Target, a precorrin-2 dehydrogenase from Pseudomonadota (possibly a single domain of it): MDHLPIFCQLRDRDCLIVGGGDVAERKARLLLEAGARLTVNALTFIPQFTVWANEGMLTLVEGPFDETLLDSCWLAIAGRSQPLTTIPSGDRSH

Starting minibinder: GKTVTIRERLYISDGAEDGSDDLDLEFTKTVPVSKLPPNSSYSFTVDSAGRRYRVTIFYRPKPDEYFLRIAEIDKDGDIYFVRIPGLSRKSLLQ

Here is the predicted structure of the unmutated complex.
């Protein structure tokens, strides 16, 4: 079975951001504006994330990156301002 | 042997006005089924919009689906994980 092109249509898609800093905040704002159902995973979060979570705009998962979070999302993005030791290895597939 | 063809066209804005960290990726890749995870790891290089990416296919047993890990080569940039809908180990074995 051939895989069809993935269009970047994020409305009502489950998305994950790994990172809790300023760069992750910019990406989170974009995904929320696009209508994505957003989860954010980081060791720590700048205050804007707490504001969004308290408003019910997104879900926070505190801790190191857990690959099982991928099981429930269509797209995940690891932000540059996070501790990179908590993102999936880039040297080969799991 | 049996193959699968993966076609991707991805544009994901990072929210910066100059677009400097946008993902703008297009490729087509035909992969022998025998080289797909979990039996093997499979990676390849894509040149797109003047940037080079390593694309890795990996498998999640829940929900029995394949994902792409996309990372720009030799850059400290974002890492993207994208689900490949409709491609599963169950569908490949039928």
């Amino acid at each position: 079975m051939d895989h069809l092109p993935i269009f970047c249509q994020l409305r009502d898609r489950d998305c994950l951001i790994v990172g809790g800093g300023d760069v992750a905040e910019r990406k989170a704002r974009l995904l929320l504006e696009a209508g994505a159902r957003l989860t954010v995973n980081a060791l720590t979060f700048i205050p804007q994330f707490t504001v969004w979570a308290n408003e019910g705009m997104l879900t926070l998962v505190e801790g190191p990156f857990d690959e099982t979070l991928l099981d429930s999302c269509w797209l995940a993005i690891a932000g540059r301002s996070q501790p990179l030791t908590t993102i999936p290895s880039g040297d080969r597939s799991h | 042997g049996k193959t699968v063809t993966i076609r991707e066209r991805l544009y994901i804005s990072d929210g910066a006005e100059d677009g400097s960290d946008d993902l703008d990726l297009e490729f087509t890749k035909t992969v022998p089924v025998s080289k797909l995870p979990p039996n093997s790891s499979y990676s390849f290089t894509v040149d797109s919009a003047g940037r080079r990416y390593r694309v890795t296919i990996f498998y999640r047993p829940k929900p029995d689906e394949y994902f792409l890990r996309i990372a720009e080569i030799d850059k400290d940039g974002d890492i993207y994980f994208v689900r490949i809908p409709g491609l599963s180990r169950k569908s490949l074995l039928q």

The site combines a target strand (Leu75 to Ala78) with helices bearing basic Arg26 and Lys27, acidic Glu67 and Asp71, and nonpolar Leu70. The binder's sixth strand pairs with the target strand through backbone hydrogen bonds, while binder Asp14, Asp78 and Arg60 form salt bridges with the charged groups. All structures and binding effects described here are computed, not observed. Each step modifies the incumbent, the best design so far.

## Step 1: D76S

Binding is examined for the D76S variant, and the predicted result is parity with the incumbent. Aspartate and serine at this binder loop position both only graze target Arg80, which may be why the lost charge matters little. The binder repositions, and Asp76 is retained.

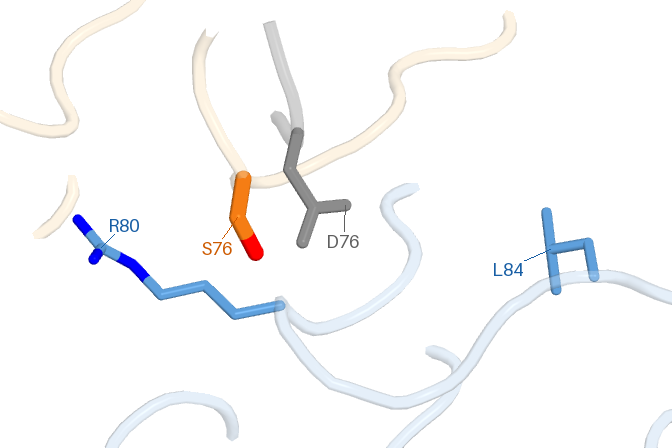
D76S near target Arg80 and Leu84, with the old side chain gray, the new one orange and target residues blue. These views use one predicted model apiece and draw its polar contacts as dashes; the text follows the consensus of the predictions, so the two can differ.

## Step 2: P63A+I79T

When P63A+I79T is introduced, predicted binding improves, and the variant becomes the incumbent. Binder loop residue 63 still only brushes target Asp71. On the sixth strand, Thr79 preserves the backbone hydrogen bond to target Ala78 and adds contact with target Leu84. Binder Asp14 also gains a salt bridge to target Lys27, and binder Arg60 settles against target Asp71. Threonine is β-branched like isoleucine and suits a strand, but neither substitution can be credited separately.

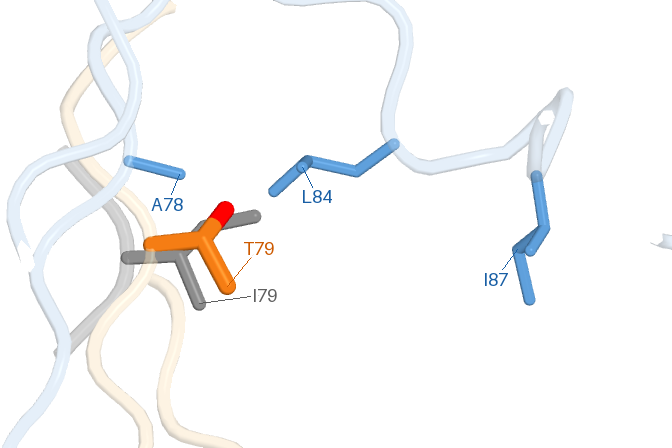
I79T with target Ala78, Leu84 and Ile87.

## Step 3: I12M+G15R

The I12M+G15R variant is expected to leave the binder about as able to bind. As the binder moves, first-strand residue 12 trades target Ile6 and Leu75 for Leu31 and Ile77. Loop residue Arg15 lies against target Leu30 and pairs with target Glu33. Binder Asp21 gains a salt bridge to target Arg26, while binder Phe81 leaves target Leu84. The exchanges appear to balance, and neither substitution is kept.

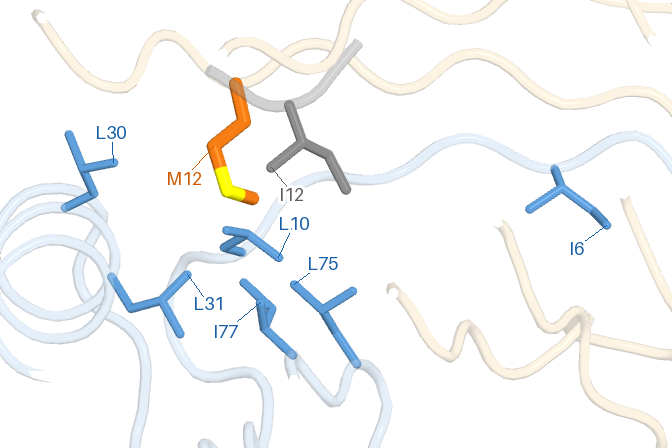
I12M among target Ile6, Leu31, Leu75 and Ile77.

## Step 4: E17P

For E17P, the computed result is parity with the incumbent. Neither residue makes lasting target contact from this binder loop, which apparently accommodates proline's rigidity. Glu17 stays.

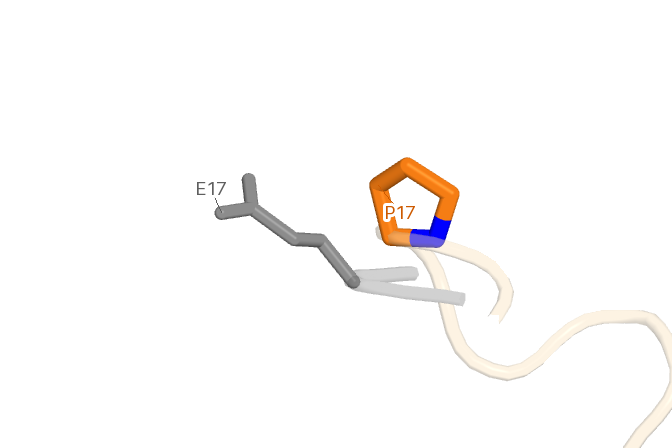
E17P, with no target residue near enough to be drawn.

## Step 5: R60N

When R60N is introduced, predicted binding declines sharply. From the binder's fourth strand, Arg60 forms salt bridges with target Glu67 and Asp71 and a hydrogen bond to the Glu67 backbone. Asparagine offers only a hydrogen bond to Asp71, and the binder shifts. A short, neutral side chain probably cannot span or complement this acidic patch, so Arg60 is retained.

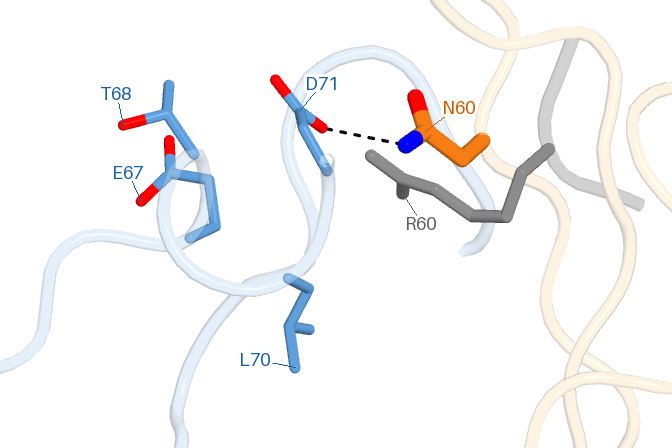
R60N facing target Glu67, Leu70 and Asp71.

## Step 6: Y80L+F81D

The Y80L+F81D variant is predicted to leave the binder far less able to bind, and it is discarded. On the sixth strand, Leu80 keeps contact with target Ile77 and adds Leu75. Asp81 retains the backbone bond to target Ala76 and contact with Leu84, but loses phenylalanine's packing against Leu70 and Ala76. In the altered pose, binder Phe58 also leaves target Leu70. A carboxylate on this nonpolar surface is a plausible cause, although the substitutions are not separated.

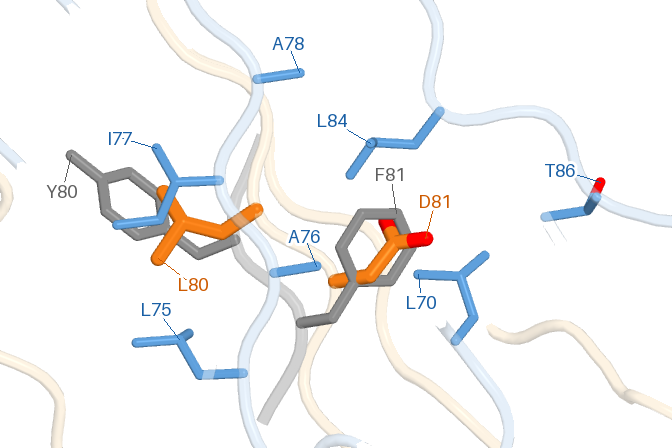
Y80L+F81D beside target Leu70, Leu75, Ala76, Ile77 and Leu84.

## Step 7: F67I

For F67I, the computed result is a loss relative to the incumbent. Phe67, on the binder's fifth strand, only skims target Leu70 and Cys73, and isoleucine skims Leu70 alone. The effect may be indirect: the binder moves, gaining hydrogen bonds to the target backbone but losing the contact of its Phe58 with target Leu70 and the salt bridge of its Asp14 with target Lys27. Phe67 stays.

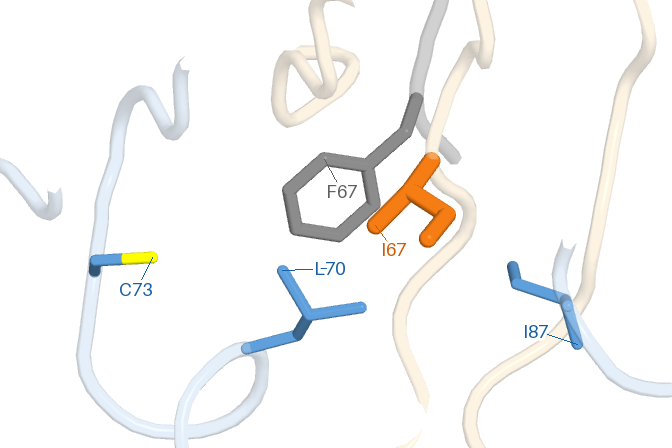
F67I near target Leu70, Cys73 and Ile87.

## Step 8: L10I

When L10I is introduced, predicted binding holds steady. Neither isomer consistently reaches the target from the binder's first strand. With a change of pose, binder Phe58 meets target Ile87 while binder Ile12 leaves target Ile6. The incumbent stands.

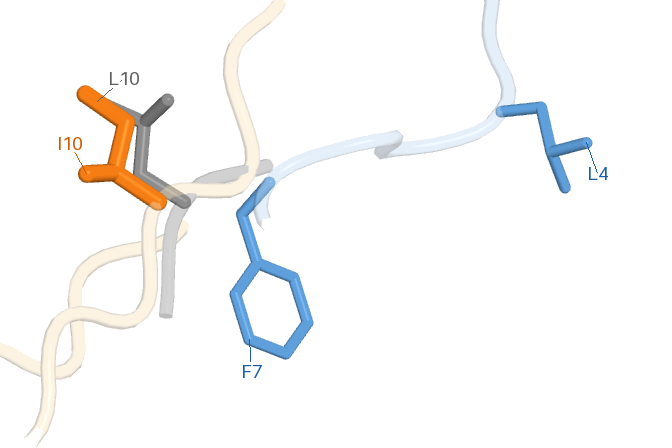
L10I near target Leu4 and Phe7.

## Step 9: D14E

The D14E variant is expected to bind about as well as the incumbent. The longer loop residue keeps its backbone hydrogen bond to target Arg26 and its salt bridge with target Lys27. As the binder shifts, the salt bridge to Arg26 passes to binder Asp21. Either acid seems to suit this basic patch, and Asp14 remains.

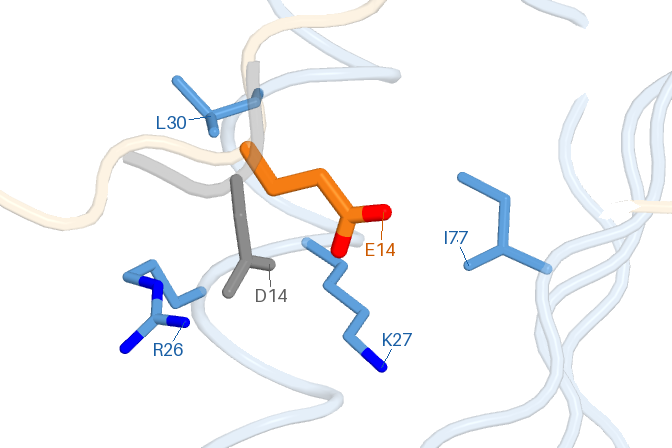
D14E facing target Arg26, Lys27 and Leu30.

## Step 10: E65S

For E65S, the predicted result is a gain, and the variant becomes the incumbent. Neither residue at this fifth-strand binder position holds a target contact, although nearby binder Ala63 now rests against target Asp71. Removing a negative charge might ease the approach to the acidic patch, but the contacts alone do not explain the gain.

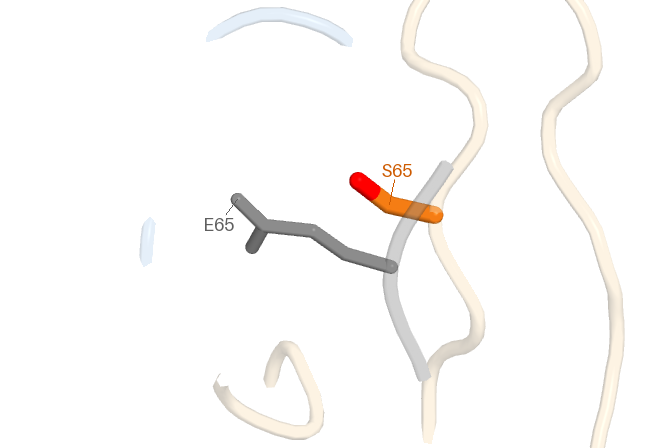
E65S, with no target residue close enough to be shown.

## Step 11: S13P+R54E

When S13P+R54E is introduced, computed binding holds steady. Binder loop residue 13 exchanges a glancing contact with target Leu30 for packing against target Phe7, and the pose changes. The charge reversal on the fourth strand involves no persistent target contact, which may explain its tolerance. Neither substitution is carried forward.

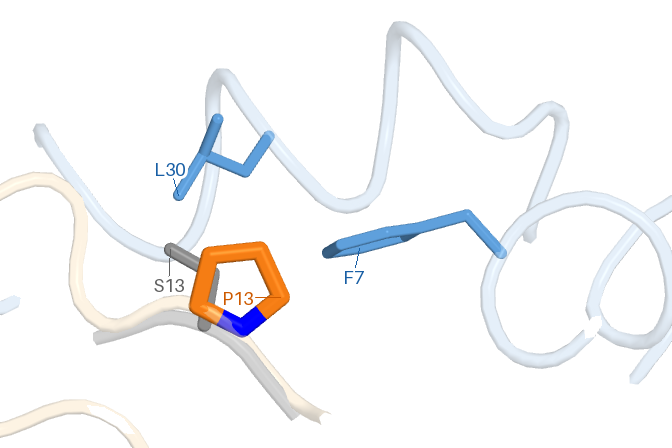
S13P near target Phe7 and Leu30.

## Step 12: R60N+F67W

The R60N+F67W variant is predicted to leave the binder far less able to bind. The larger Trp67 lies against target Leu70, Cys73 and Trp74, but Asn60 again lacks the salt bridges to target Glu67 and Asp71. The binder moves, and its Phe81 loses target Leu70. Since R60N alone causes a large predicted loss, it probably dominates here, and tryptophan's own effect is unresolved. Both are dropped.

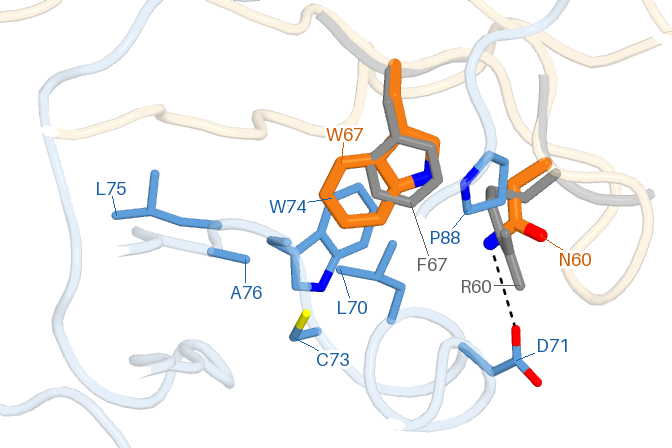
R60N+F67W near target Leu70, Asp71, Cys73 and Trp74, with the old binder laid onto the new pose.

## Step 13: F81M

For F81M, the computed result is parity with the incumbent. Methionine keeps the backbone bond to target Ala76 and still covers target Leu70 and Ala76, while giving up Leu84 and Ile87. This suggests that nonpolar bulk matters more here than an aromatic ring. Phe81 is retained.

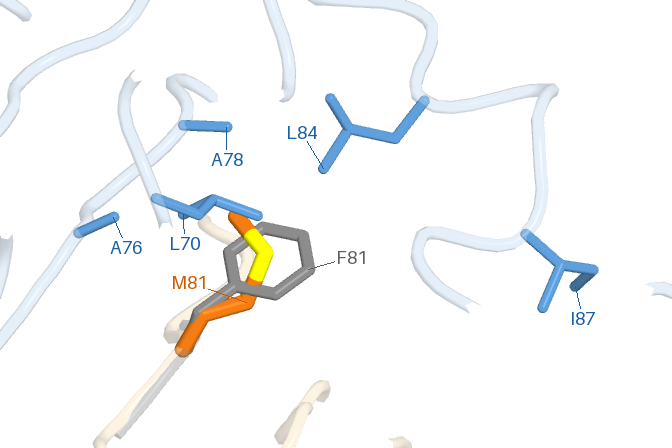
F81M among target Leu70, Ala76, Leu84 and Ile87.

## Step 14: F81Y

When F81Y is introduced, predicted binding is essentially unchanged. Tyrosine preserves the strand pairing and the contacts with target Leu70 and Ala76, and reaches target Phe65 in place of Leu84 and Ile87. Binder Thr79 also loses target Leu84. As with methionine, covering Leu70 and Ala76 appears sufficient, and the incumbent stands.

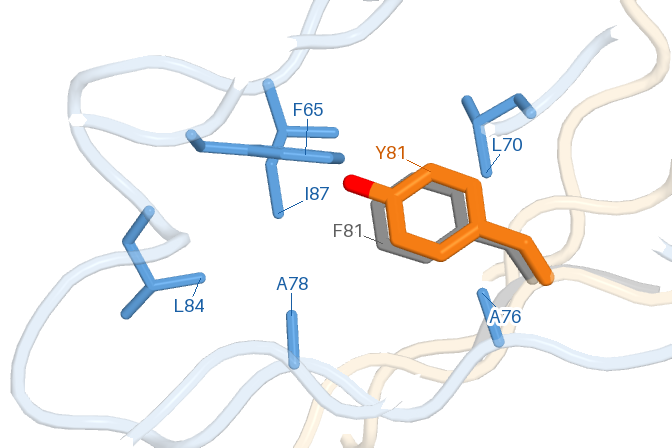
F81Y among target Phe65, Leu70, Ala76 and Leu84.

## Step 15: K62R

The K62R variant is expected to leave the binder just as able to bind. Lys62, in a binder loop, rests against target Asp71, whereas arginine only grazes target Thr68 and Asp71. Neither forms a salt bridge, consistent with a peripheral role. Lys62 stays.

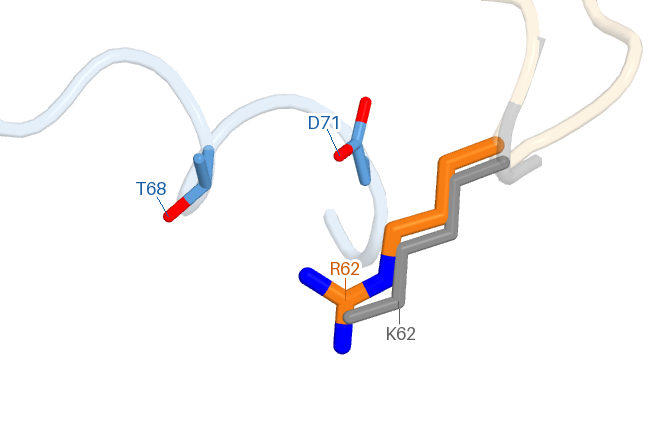
K62R beside target Thr68 and Asp71.

## Step 16: R60Q

For R60Q, the predicted result is a loss relative to the incumbent, though a smaller one than with asparagine. Glutamine keeps the hydrogen bond to the target Glu67 backbone, hydrogen-bonds to target Asp71 and touches target Leu70. Its reach may recover part of arginine's role, but it cannot form the salt bridges and is not adopted.

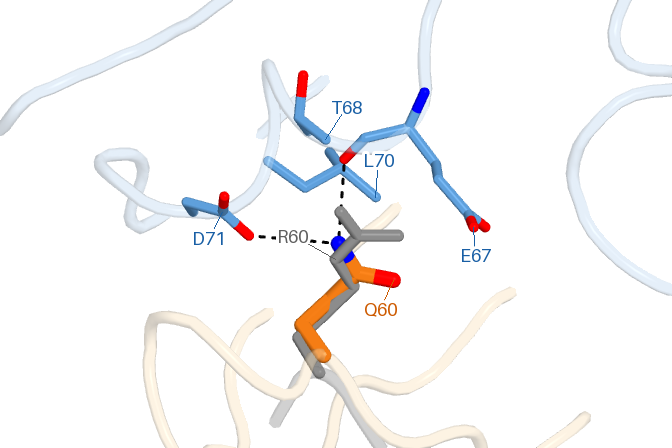
R60Q facing target Glu67, Leu70 and Asp71.

## Step 17: R60H

When R60H is introduced, computed binding declines. Histidine contacts target Leu70 and hydrogen-bonds to target Asp71, but loses Glu67 and the salt bridges. The binder shifts, and its Phe81 leaves target Leu70 and Leu84. Shorter and mostly uncharged, histidine again points to a need for reach and positive charge, so Arg60 remains.

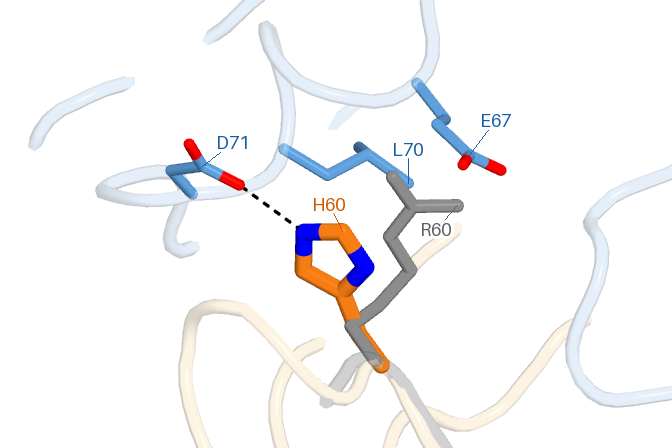
R60H near target Glu67, Leu70 and Asp71, with the old binder superposed on the new pose.

## Step 18: S13P+K62E

The S13P+K62E variant is expected to bind about as well as the incumbent. Binder Pro13, like serine, only brushes target Leu30, and binder Glu62 has only marginal contact with target Asp71. Tolerance of this charge reversal suggests that residue 62 contributes little electrostatically. Neither substitution is kept.

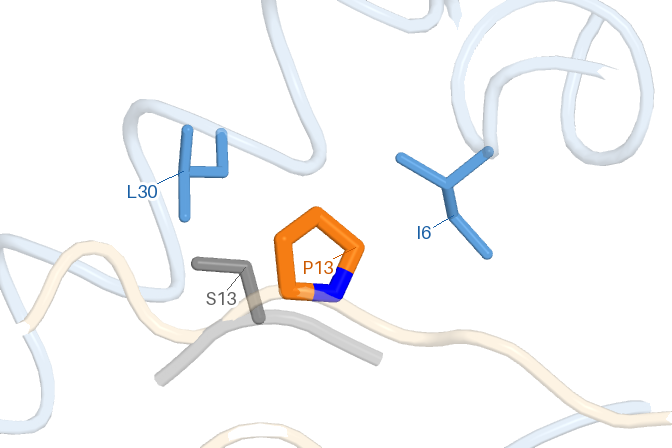
S13P near target Ile6 and Leu30.

## Step 19: I73K

For I73K, the computed result is parity with the incumbent. Neither residue in this binder loop engages the target steadily. The binder repositions, and its Thr79 and Phe81 lose target Leu84, apparently at little cost. Ile73 stays.

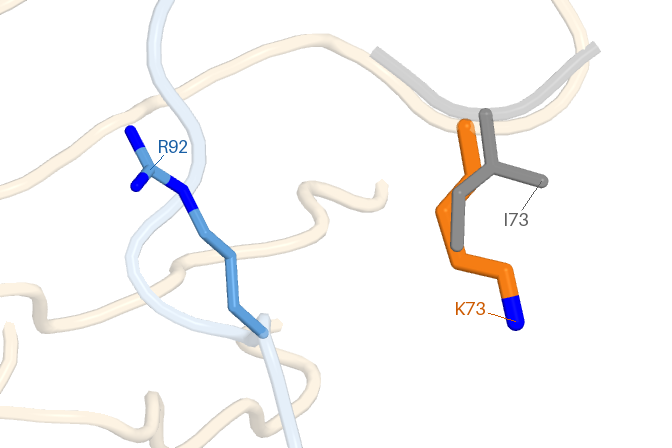
I73K near target Arg92.

## The final design and what the site favors

The best design carries P63A+I79T from step 2 and E65S from step 10. It is predicted to bind far better than the starting design, with a confidently modelled interface.

Final sequence: GKTVTIRERLYISDGAEDGSDDLDLEFTKTVPVSKLPPNSSYSFTVDSAGRRYRVTIFYRPKADSYFLRIAEIDKDGDTYFVRIPGLSRKSLLQ

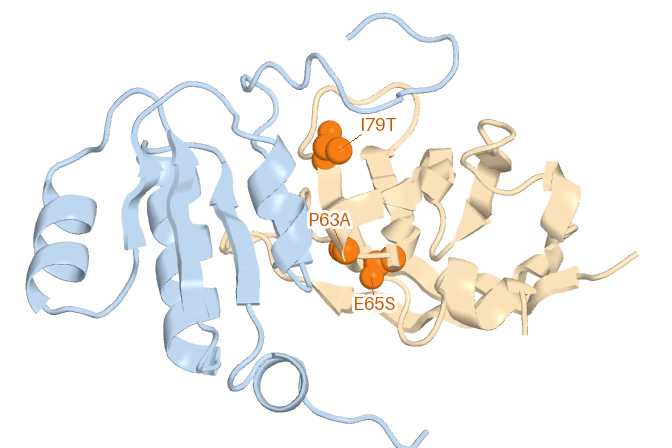
The final complex, with the target pale blue, the binder pale orange and side chains that differ from the start as orange spheres.

The predictions favor a binder that pairs its sixth strand with the target backbone, through Thr79 to target Ala78, Phe81 to target Ala76 and Arg83 to target Trp74. Binder Tyr80 and Phe58 add nonpolar contact with target Ile77 and Leu70, respectively. Binder Asp76 and Asp78 complement target Arg80 and Lys27, although serine is tolerated at 76.

The clearest preference is for a long, positively charged side chain at binder position 60, where arginine bridges target Glu67 and Asp71. Position 81 suits a large, mainly nonpolar residue over target Leu70 and Ala76, with phenylalanine, methionine and tyrosine performing alike. Serine is favored over glutamate at 65, and Ala63 and Thr79 are supported as a pair. The predictions argue against asparagine, glutamine or histidine at 60, isoleucine at 67 and, on the evidence of a double substitution, aspartate at 81.